# A nanobody interface with a Verrucomicrobiales protease domain

The target is the minimal metalloprotease (MMP)-like domain of a predicted Zn-dependent protease from Verrucomicrobiales.

Target sequence: MASRDASLDAVADAVIRTTLHSLPEPVRVAAESCVIEAVNLTDCLAAGEALEDDLLGLFEGAALTEAEPESPLQLPRIRLFIDNLWEFAERDTSRFRDEVRITLLHELGHYLGYNEDEIAHRGLE

Starting nanobody, numbered sequentially: QLQLVESGGGLVQAGGSMRLSCAASRNIAKMIVGWHRQAPGKQRELVAKILAEFPSYWDSVKGRFTISRDNTKNTVYLQMNSLKVEDTAVYYCAALDSKTERTYWGQGTQVTVSS

Predicted complex (target, then binder):
Amino acid sequence: MASRDASLDAVADAVIRTTLHSLPEPVRVAAESCVIEAVNLTDCLAAGEALEDDLLGLFEGAALTEAEPESPLQLPRIRLFIDNLWEFAERDTSRFRDEVRITLLHELGHYLGYNEDEIAHRGLE
Amino acid sequence: QLQLVESGGGLVQAGGSMRLSCAASRNIAKMIVGWHRQAPGKQRELVAKILAEFPSYWDSVKGRFTISRDNTKNTVYLQMNSLKVEDTAVYYCAALDSKTERTYWGQGTQVTVSS
């Protein structure tokens, strides 16, 4: 599983880079300020995080348009749960690439300040 | 190393306007830049931030304050209009470098709003 996970990491990283590169310039610069990680959800749960066990991705932090006085200036974070994405893709590499891209775009929608209806309407699912 | 120097503070009457400048020693175009303020006895508060062309504001200053940047001068501005006595504080510029995840702070500039 470790060598399998490392291989999935590389595939996901390539999809992340390609997806970010395709974004229009102002949005791409903003998205490049996100900490975007491909991780296994099982590792996060073992570390004691209180997460839903079926997540494909997670956006954490302030949306691009939010400023709260008590919040520190900090990088937003997107995690892509590649173990669950792999299973959701029925362990097919082509489907996995698609699901990584779709999930990343969905989480970037949250960063851009869109609600779930707006994300669906703009095709970020 | 990055150095940030705030300027433009001073004394202003309520209802007045003031523009703060944050000059950076090198390119900050891809950094998240924020203006924070700290009144005596209060916690430091994020007032406004800008990333690329996307500004955002604390609700209490929205519509009165405008953050902007001029990347040719490595400078970020805070235009403050309709100033109130409660805006009195030391204003700090901060820049967060996404590559190193390091936050750099200026020394601050005093803004005093008199009634």
């Amino acid at each position: 599983m470790a060598s399998r996970d490392a291989s999935l990491d590389a595939v996901a990283d390539a999809v992340i880079r390609t997806t970010l590169h395709s974004l229009p310039e102002p949005v791409r610069v903003a998205a490049e300020s996100c900490v975007i990680e491909a991780v296994n959800l099982t590792d996060c749960l073992a570390a004691g995080e209180a997460l839903e066990d079926d997540l494909l991705g997670l956006f954490e932090g302030a949306a691009l348009t939010e400023a709260e006085p008590e919040s520190p200036l900090q990088l937003p974070r997107i995690r892509l749960f590649i173990d669950n994405l792999w299973e959701f893709a029925e362990r097919d590499t082509s489907r996995f690439r698609d699901e990584v891209r779709i999930t990343l775009l969905h989480e970037l929608g949250h960063y851009l300040g869109y609600n779930e209806d707006e994300i669906a309407h703009r095709g970020l699912e | 190393q990055l150095q940030l120097v705030e300027s433009g503070g001073g004394l202003v009457q309520a209802g007045g306007s003031m523009r703060l400048s944050c000059a950076a020693s090198r390119n900050i175009a891809k950094m998240i830049v924020g203006w924070h303020r700290q009144a005596p006895g209060k916690q430091r508060e994020l007032v406004a931030k800008i990333l690329a062309e996307f500004p955002s504001y604390w609700d209490s200053v929205k519509g009165r304050f405008t953050i902007s940047r001029d990347n040719t001068k490595n400078t970020v501005y805070l235009q403050m209009n309709s100033l109130k006595v409660e805006d009195t504080a030391v204003y700090y510029c901060a820049a967060l470098d996404s590559k190193t995840e390091r936050t750099y702070w200026g020394q601050g500039t005093q803004v005093t709003v008199s009634s």

All structures and binding effects here come from computational prediction, not laboratory measurement.

## CDR2 and its neighbouring loops

Round 1 makes F54Y, W58A and L96H in the starting binder, our first template. Phe54 touches target Pro26, Ala30 and Leu64, Trp58 meets target Pro69, and Leu96 lies against target Leu73, Gln74 and Leu75. The predicted interface is far less stable, so the template stays. No reliable pose emerges. Three hydrophobic contacts change together, and none can be blamed alone.

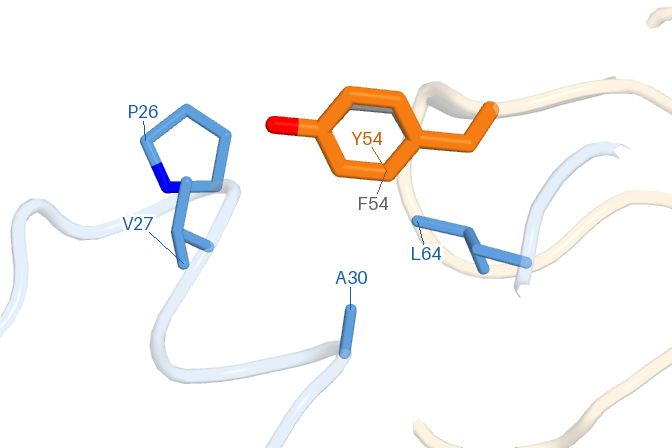
F54Y overlaid on the template's pose, with the old side chain gray, the new one orange, and target Pro26, Val27, Ala30 and Leu64 blue. Throughout, dashed lines are the polar contacts of just the one model drawn; some don't hold up in repeat predictions, and the text doesn't count them.

Round 2 tries S56G and S98A, replacing serines that touch target Thr65 and Ser33, respectively. Modelled engagement intensifies, and this variant becomes the template. Ala98 keeps its contact, while Gly56 only grazes the target loop. Binder Lys49 and Tyr57 gain hydrogen bonds to the backbone of target Ala63 and Thr65, respectively. Glycine may let the two chains settle closer.

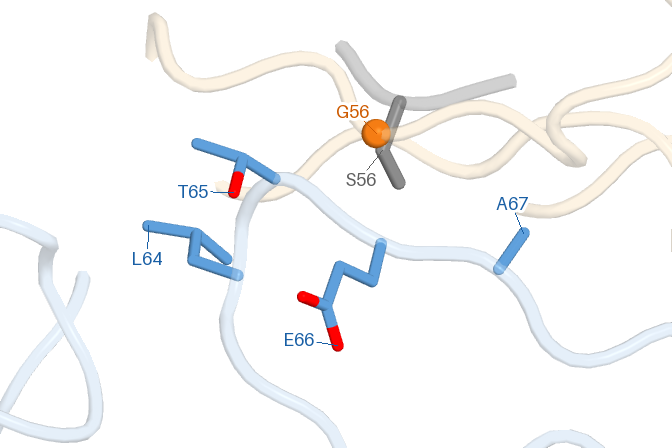
S56G beside target Leu64 through Ala67.

Round 3 combines I32L, F54K and L96S. Ile32 touches target Leu73, Phe54 meets target Pro26, Val27, Ala30 and Leu64, and Leu96 covers target Leu73 through Leu75. The predicted call is sharply reduced binding. The variant has no dependable placement, perhaps because lysine and serine are poor partners for nonpolar patches.

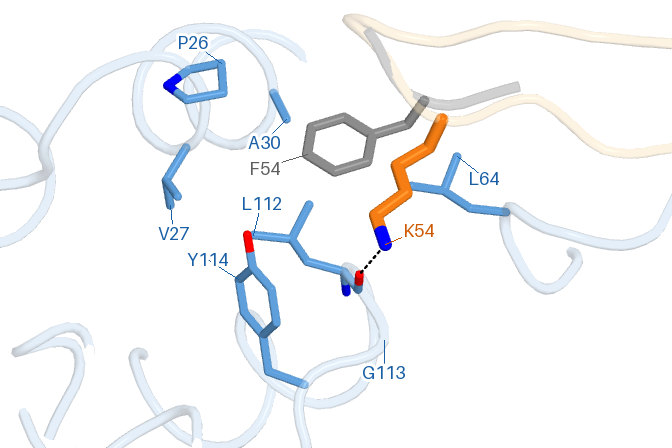
F54K near target Pro26, Val27, Ala30, Leu64 and Leu112.

Round 4 pairs L51F with W58A. Leu51 sits against target Ala30, Ser33 and Leu64, and Trp58 against target Pro69. The interface is plausibly less stable in the model. Phe51 touches target Glu32 and Ser33, giving up both hydrophobic partners, while Ala58 still reaches the proline. The ring may fit poorly in leucine's space, though neither substitution is isolated.

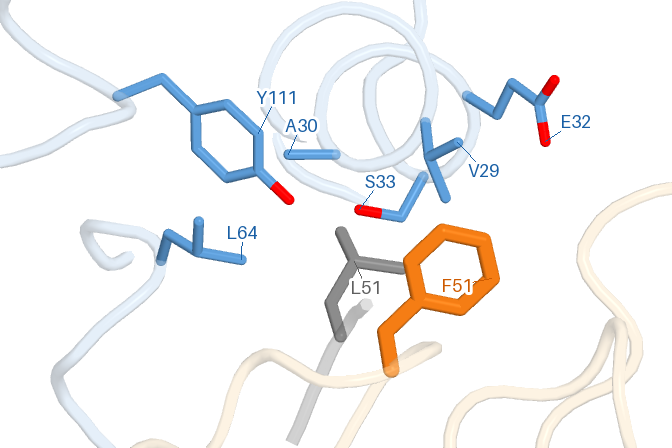
L51F among target Ala30, Glu32, Ser33 and Leu64.

Round 5 makes K49E and L51Y. Lys49 hydrogen-bonds to the backbone of target Ala63 and Glu66 and, like Leu51, touches target Leu64. Computed engagement wanes steeply, leaving no trustworthy pose. Glutamate cannot replace lysine as a donor to backbone carbonyls, and tyrosine may add crowding.

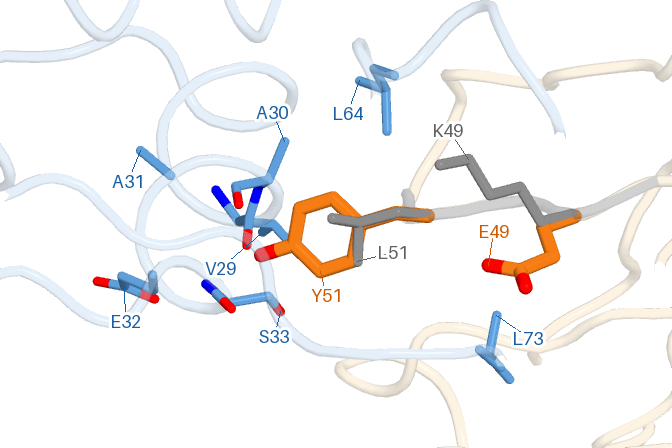
K49E and L51Y overlaid on the template's pose near target Ala30, Ser33, Leu64 and Leu73.

Round 6 tries K49H and G56M, changing that same lysine and the glycine skimming target Leu64 through Ala67. The prediction is much weaker binding, so the round 2 template remains. With the pose unresolved, we can only infer that histidine lacks the reach or methionine lacks room.

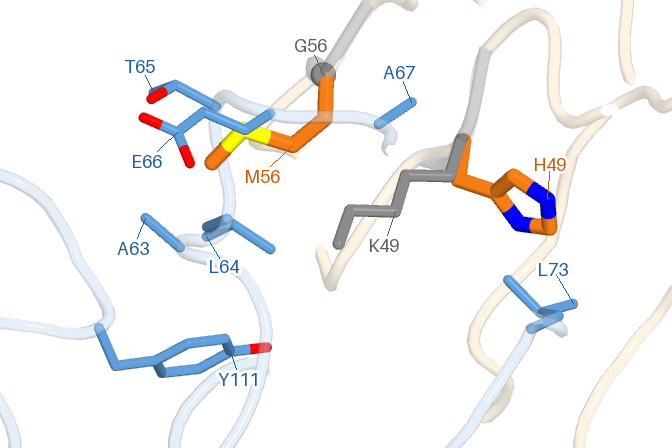
G56M and K49H overlaid on the template's pose beside target Ala63 through Ala67.

## The target's Leu73 and Leu64 patches

Round 7 combines I32L, P55F and L96Y. Ile32 touches target Leu73, Pro55 brushes target Leu64 and Thr65, and Leu96 covers target Leu73 through Leu75. The interface is predicted to be more stable, and all three substitutions enter the template. Leu32 now joins Tyr96 along that whole three-residue stretch, while Phe55 stays peripheral. Binder Phe54 trades target Pro26 for Leu112. Fuller coverage of the target's leucines may explain the gain.

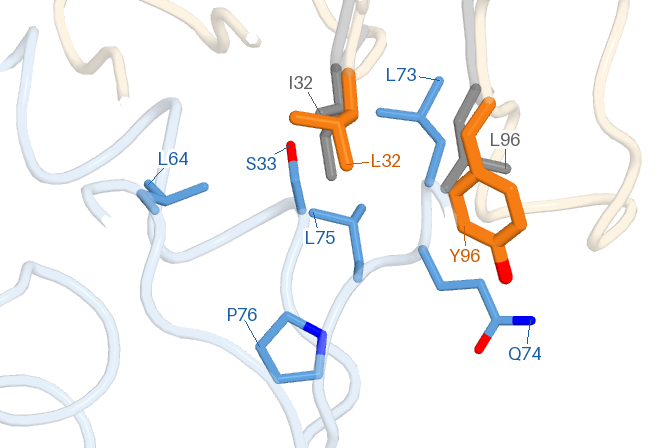
I32L and L96Y around target Leu73, Gln74 and Leu75.

Round 8 makes F55Q and Y96L. Phe55 lightly touches target Leu64 and Thr65, and Tyr96 rests on target Leu73 through Leu75. Predicted engagement wanes. Both positions keep their partners, but binder Leu32 loses target Gln74. An aromatic ring at 96 may support this patch better, although Gln55 could also contribute.

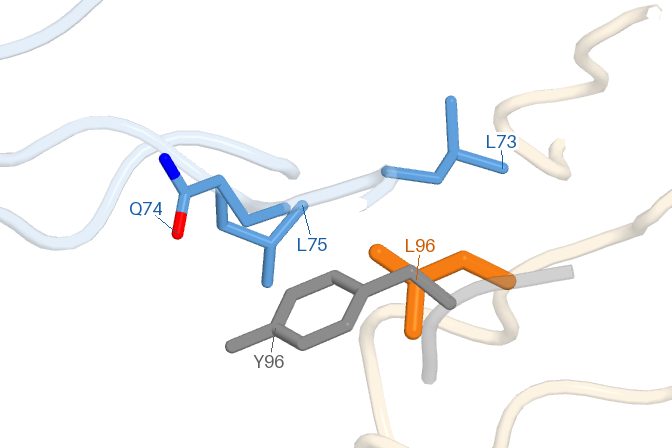
Y96L facing target Leu73, Gln74 and Leu75.

Round 9 pairs F54V with Y57I. Phe54 nestles among target Val27, Ala30, Leu64 and Leu112, whereas Tyr57 only skims target Thr65 and Ala67. The computed call is greatly reduced binding. No convincing pose results, possibly because valine, though hydrophobic, is too small to fill the ring's space.

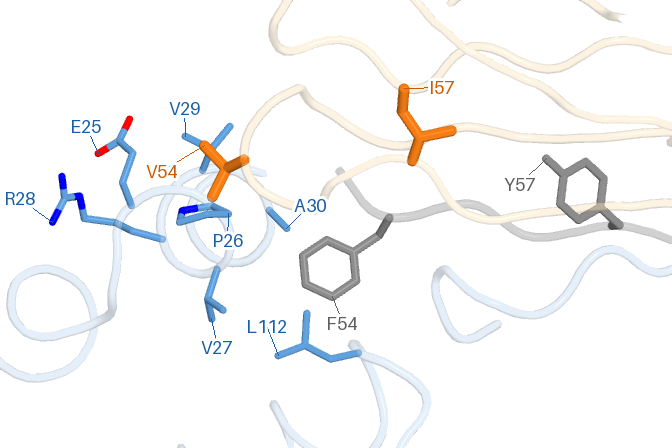
F54V and Y57I overlaid on the template's pose, with target Pro26, Val27, Ala30 and Leu112.

Round 10 tries V33T and Y96F. Val33 grazes target Leu73, part of the patch under Tyr96. The modelled interface is about as stable as before, and the round 7 template stays. Contacts are unchanged, suggesting that the tyrosine hydroxyl adds little here.

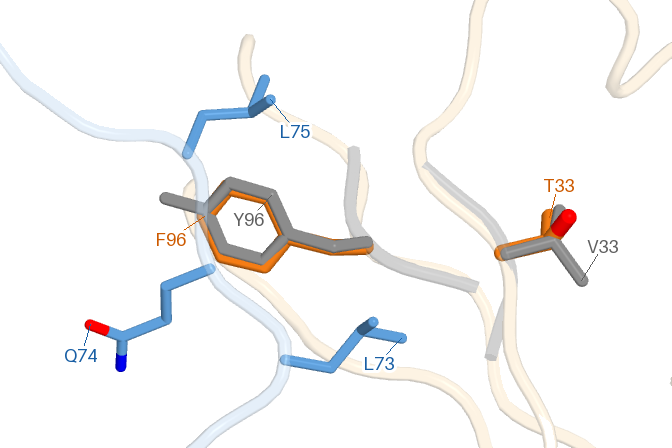
Y96F and V33T beside target Leu73, Gln74 and Leu75.

## The target loop from Leu64 to Pro69

Round 11 makes Y57L and W58A. Tyr57 brushes target Thr65 and Ala67, and Trp58 lies on target Pro69. Engagement intensifies in the prediction, and both substitutions join the template. Leu57 and Ala58 touch the loop only lightly, while binder Lys30 gains a backbone hydrogen bond with target Ser33. The local contacts do not explain the gain, but tryptophan appears dispensable in this setting.

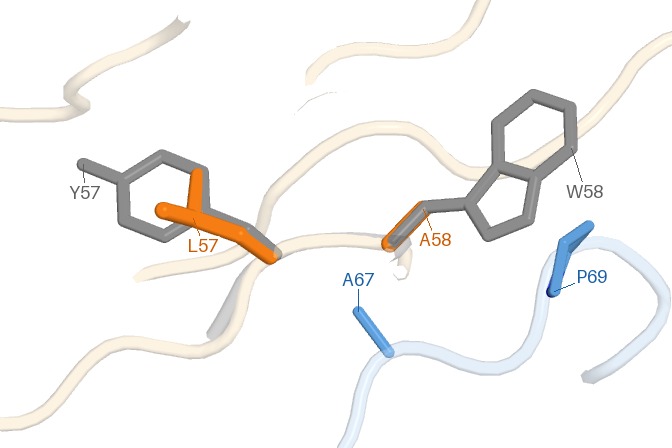
W58A and Y57L near target Ala67 and Pro69.

Round 12 combines E53V and G56D. Glu53 touches target Pro26, and Gly56 shares a main-chain hydrogen bond with target Leu64. The predicted call is far weaker binding, with no reliable pose. Aspartate may crowd this close approach and repel target Glu66, though Val53 could share the blame.

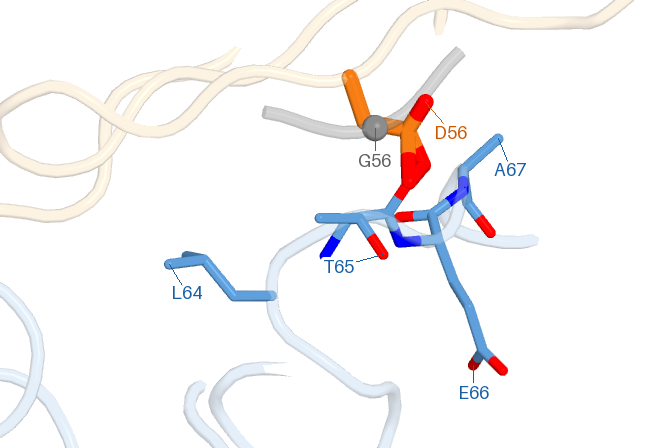
G56D alongside target Leu64 through Ala67.

Round 13 tries A58V and Y96L. Ala58 skims target Ala67 and Pro69, and Tyr96 covers target Leu73 through Leu75. The computed interface is plausibly less stable. Val58 makes fuller contact with target Ala67 through Pro69, and Leu96 keeps tyrosine's partners, so lost contacts are not the explanation. The parallel with round 8 points tentatively to the missing ring.

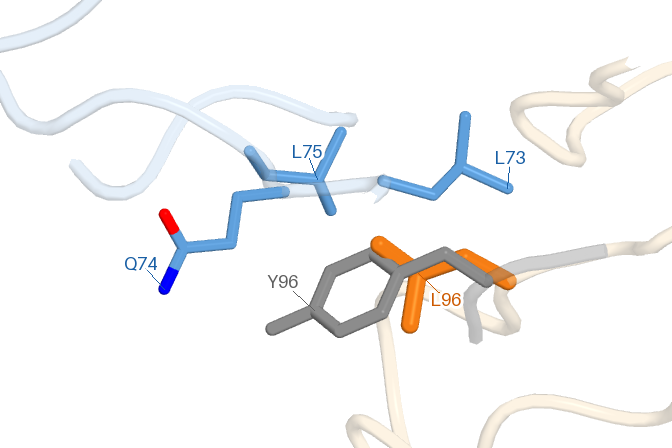
Y96L against target Leu73, Gln74 and Leu75.

## The binder surface around target Leu73

Round 14 makes G34E and A95Y, at two small residues in marginal contact with target Leu73. Expected engagement falls sharply, and the binder cannot be placed with confidence. Larger side chains may disturb the nanobody's own packing or obstruct that leucine.

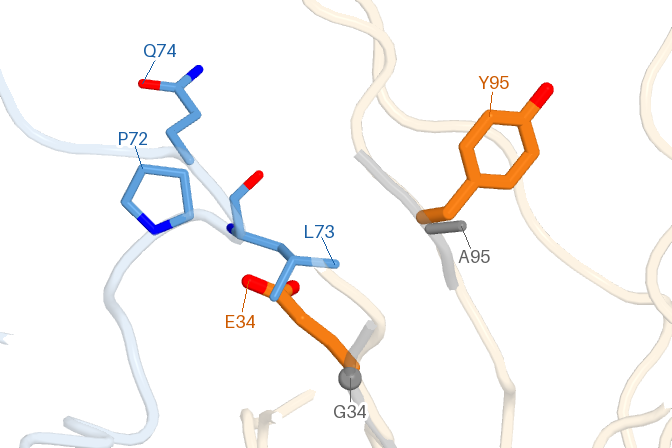
G34E and A95Y overlaid on the template's pose near target Pro72, Leu73 and Gln74.

Round 15 combines V33I, L57Y and Y96F. Val33 grazes target Leu73, Leu57 brushes target Thr65 and Ala67, and Tyr96 spans target Leu73 through Leu75. The prediction is greatly reduced binding. Phe96 loses target Gln74, and binder Gly56 loses its hydrogen bond to target Leu64. Since round 10 tolerates Phe96, the likelier cause is one of the other substitutions or the combination.

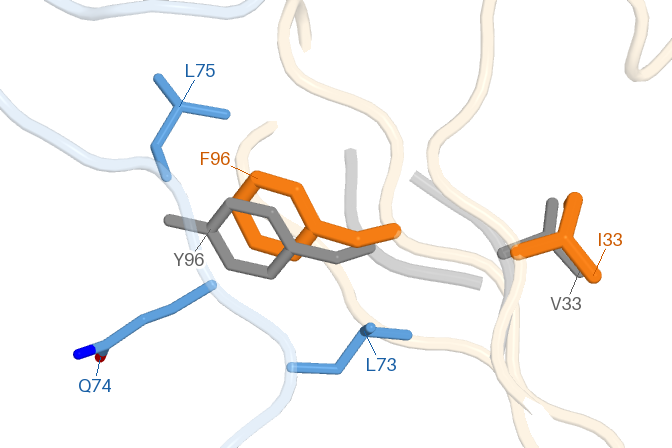
Y96F and V33I beside target Leu73, Gln74 and Leu75.

Round 16 pairs L51Y with Y96V. Leu51 touches target Ala30 and Leu64, and Tyr96 again covers target Leu73 through Leu75. The modelled interface is much less stable. Tyr51 adds target Ser33, but Val96 loses target Gln74, and binder Lys30, Ala52 and Phe54 lose contacts with the target helix. Tyrosine may push CDR2 out of place while valine covers too little.

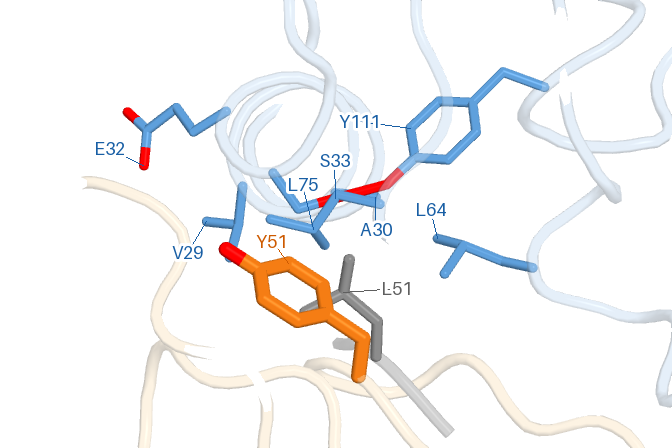
L51Y among target Val29, Ala30, Ser33 and Leu64.

## The whole interface

The best design is the round 11 template, carrying I32L, P55F, S56G, Y57L, W58A, L96Y and S98A. It is predicted to bind far better than the starting nanobody.

Final sequence: QLQLVESGGGLVQAGGSMRLSCAASRNIAKMLVGWHRQAPGKQRELVAKILAEFFGLADSVKGRFTISRDNTKNTVYLQMNSLKVEDTAVYYCAAYDAKTERTYWGQGTQVTVSS

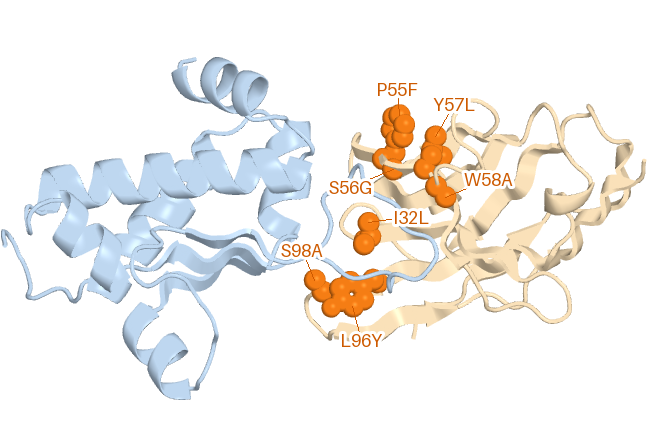
The final complex, with the target pale blue, the binder pale orange and side chains that differ from the start as orange spheres.

The predictions favor two well-fitted hydrophobic patches. In one, binder Phe54 meets target Val27, Ala30, Leu64, Leu112 and Tyr114, with the aliphatic Leu51 of the binder beside it. In the other, binder Leu32 and a tyrosine or possibly phenylalanine at 96 cover target Leu73 through Leu75. Between them, the target's loop backbone suits a long hydrogen-bond donor at binder position 49 and glycine at 56. Framework Glu45 and Leu46 hold target Pro69 throughout much of the series but are never varied, and nearby the binder does well with Leu57 and Ala58 together.

Because substitutions always come in groups, preferences at single positions remain inferences. The predictions favor avoiding aromatic rings at binder position 51, smaller or more polar residues at 54, glutamate or histidine at 49, added bulk at 34, 56 and 95, and small side chains at 96.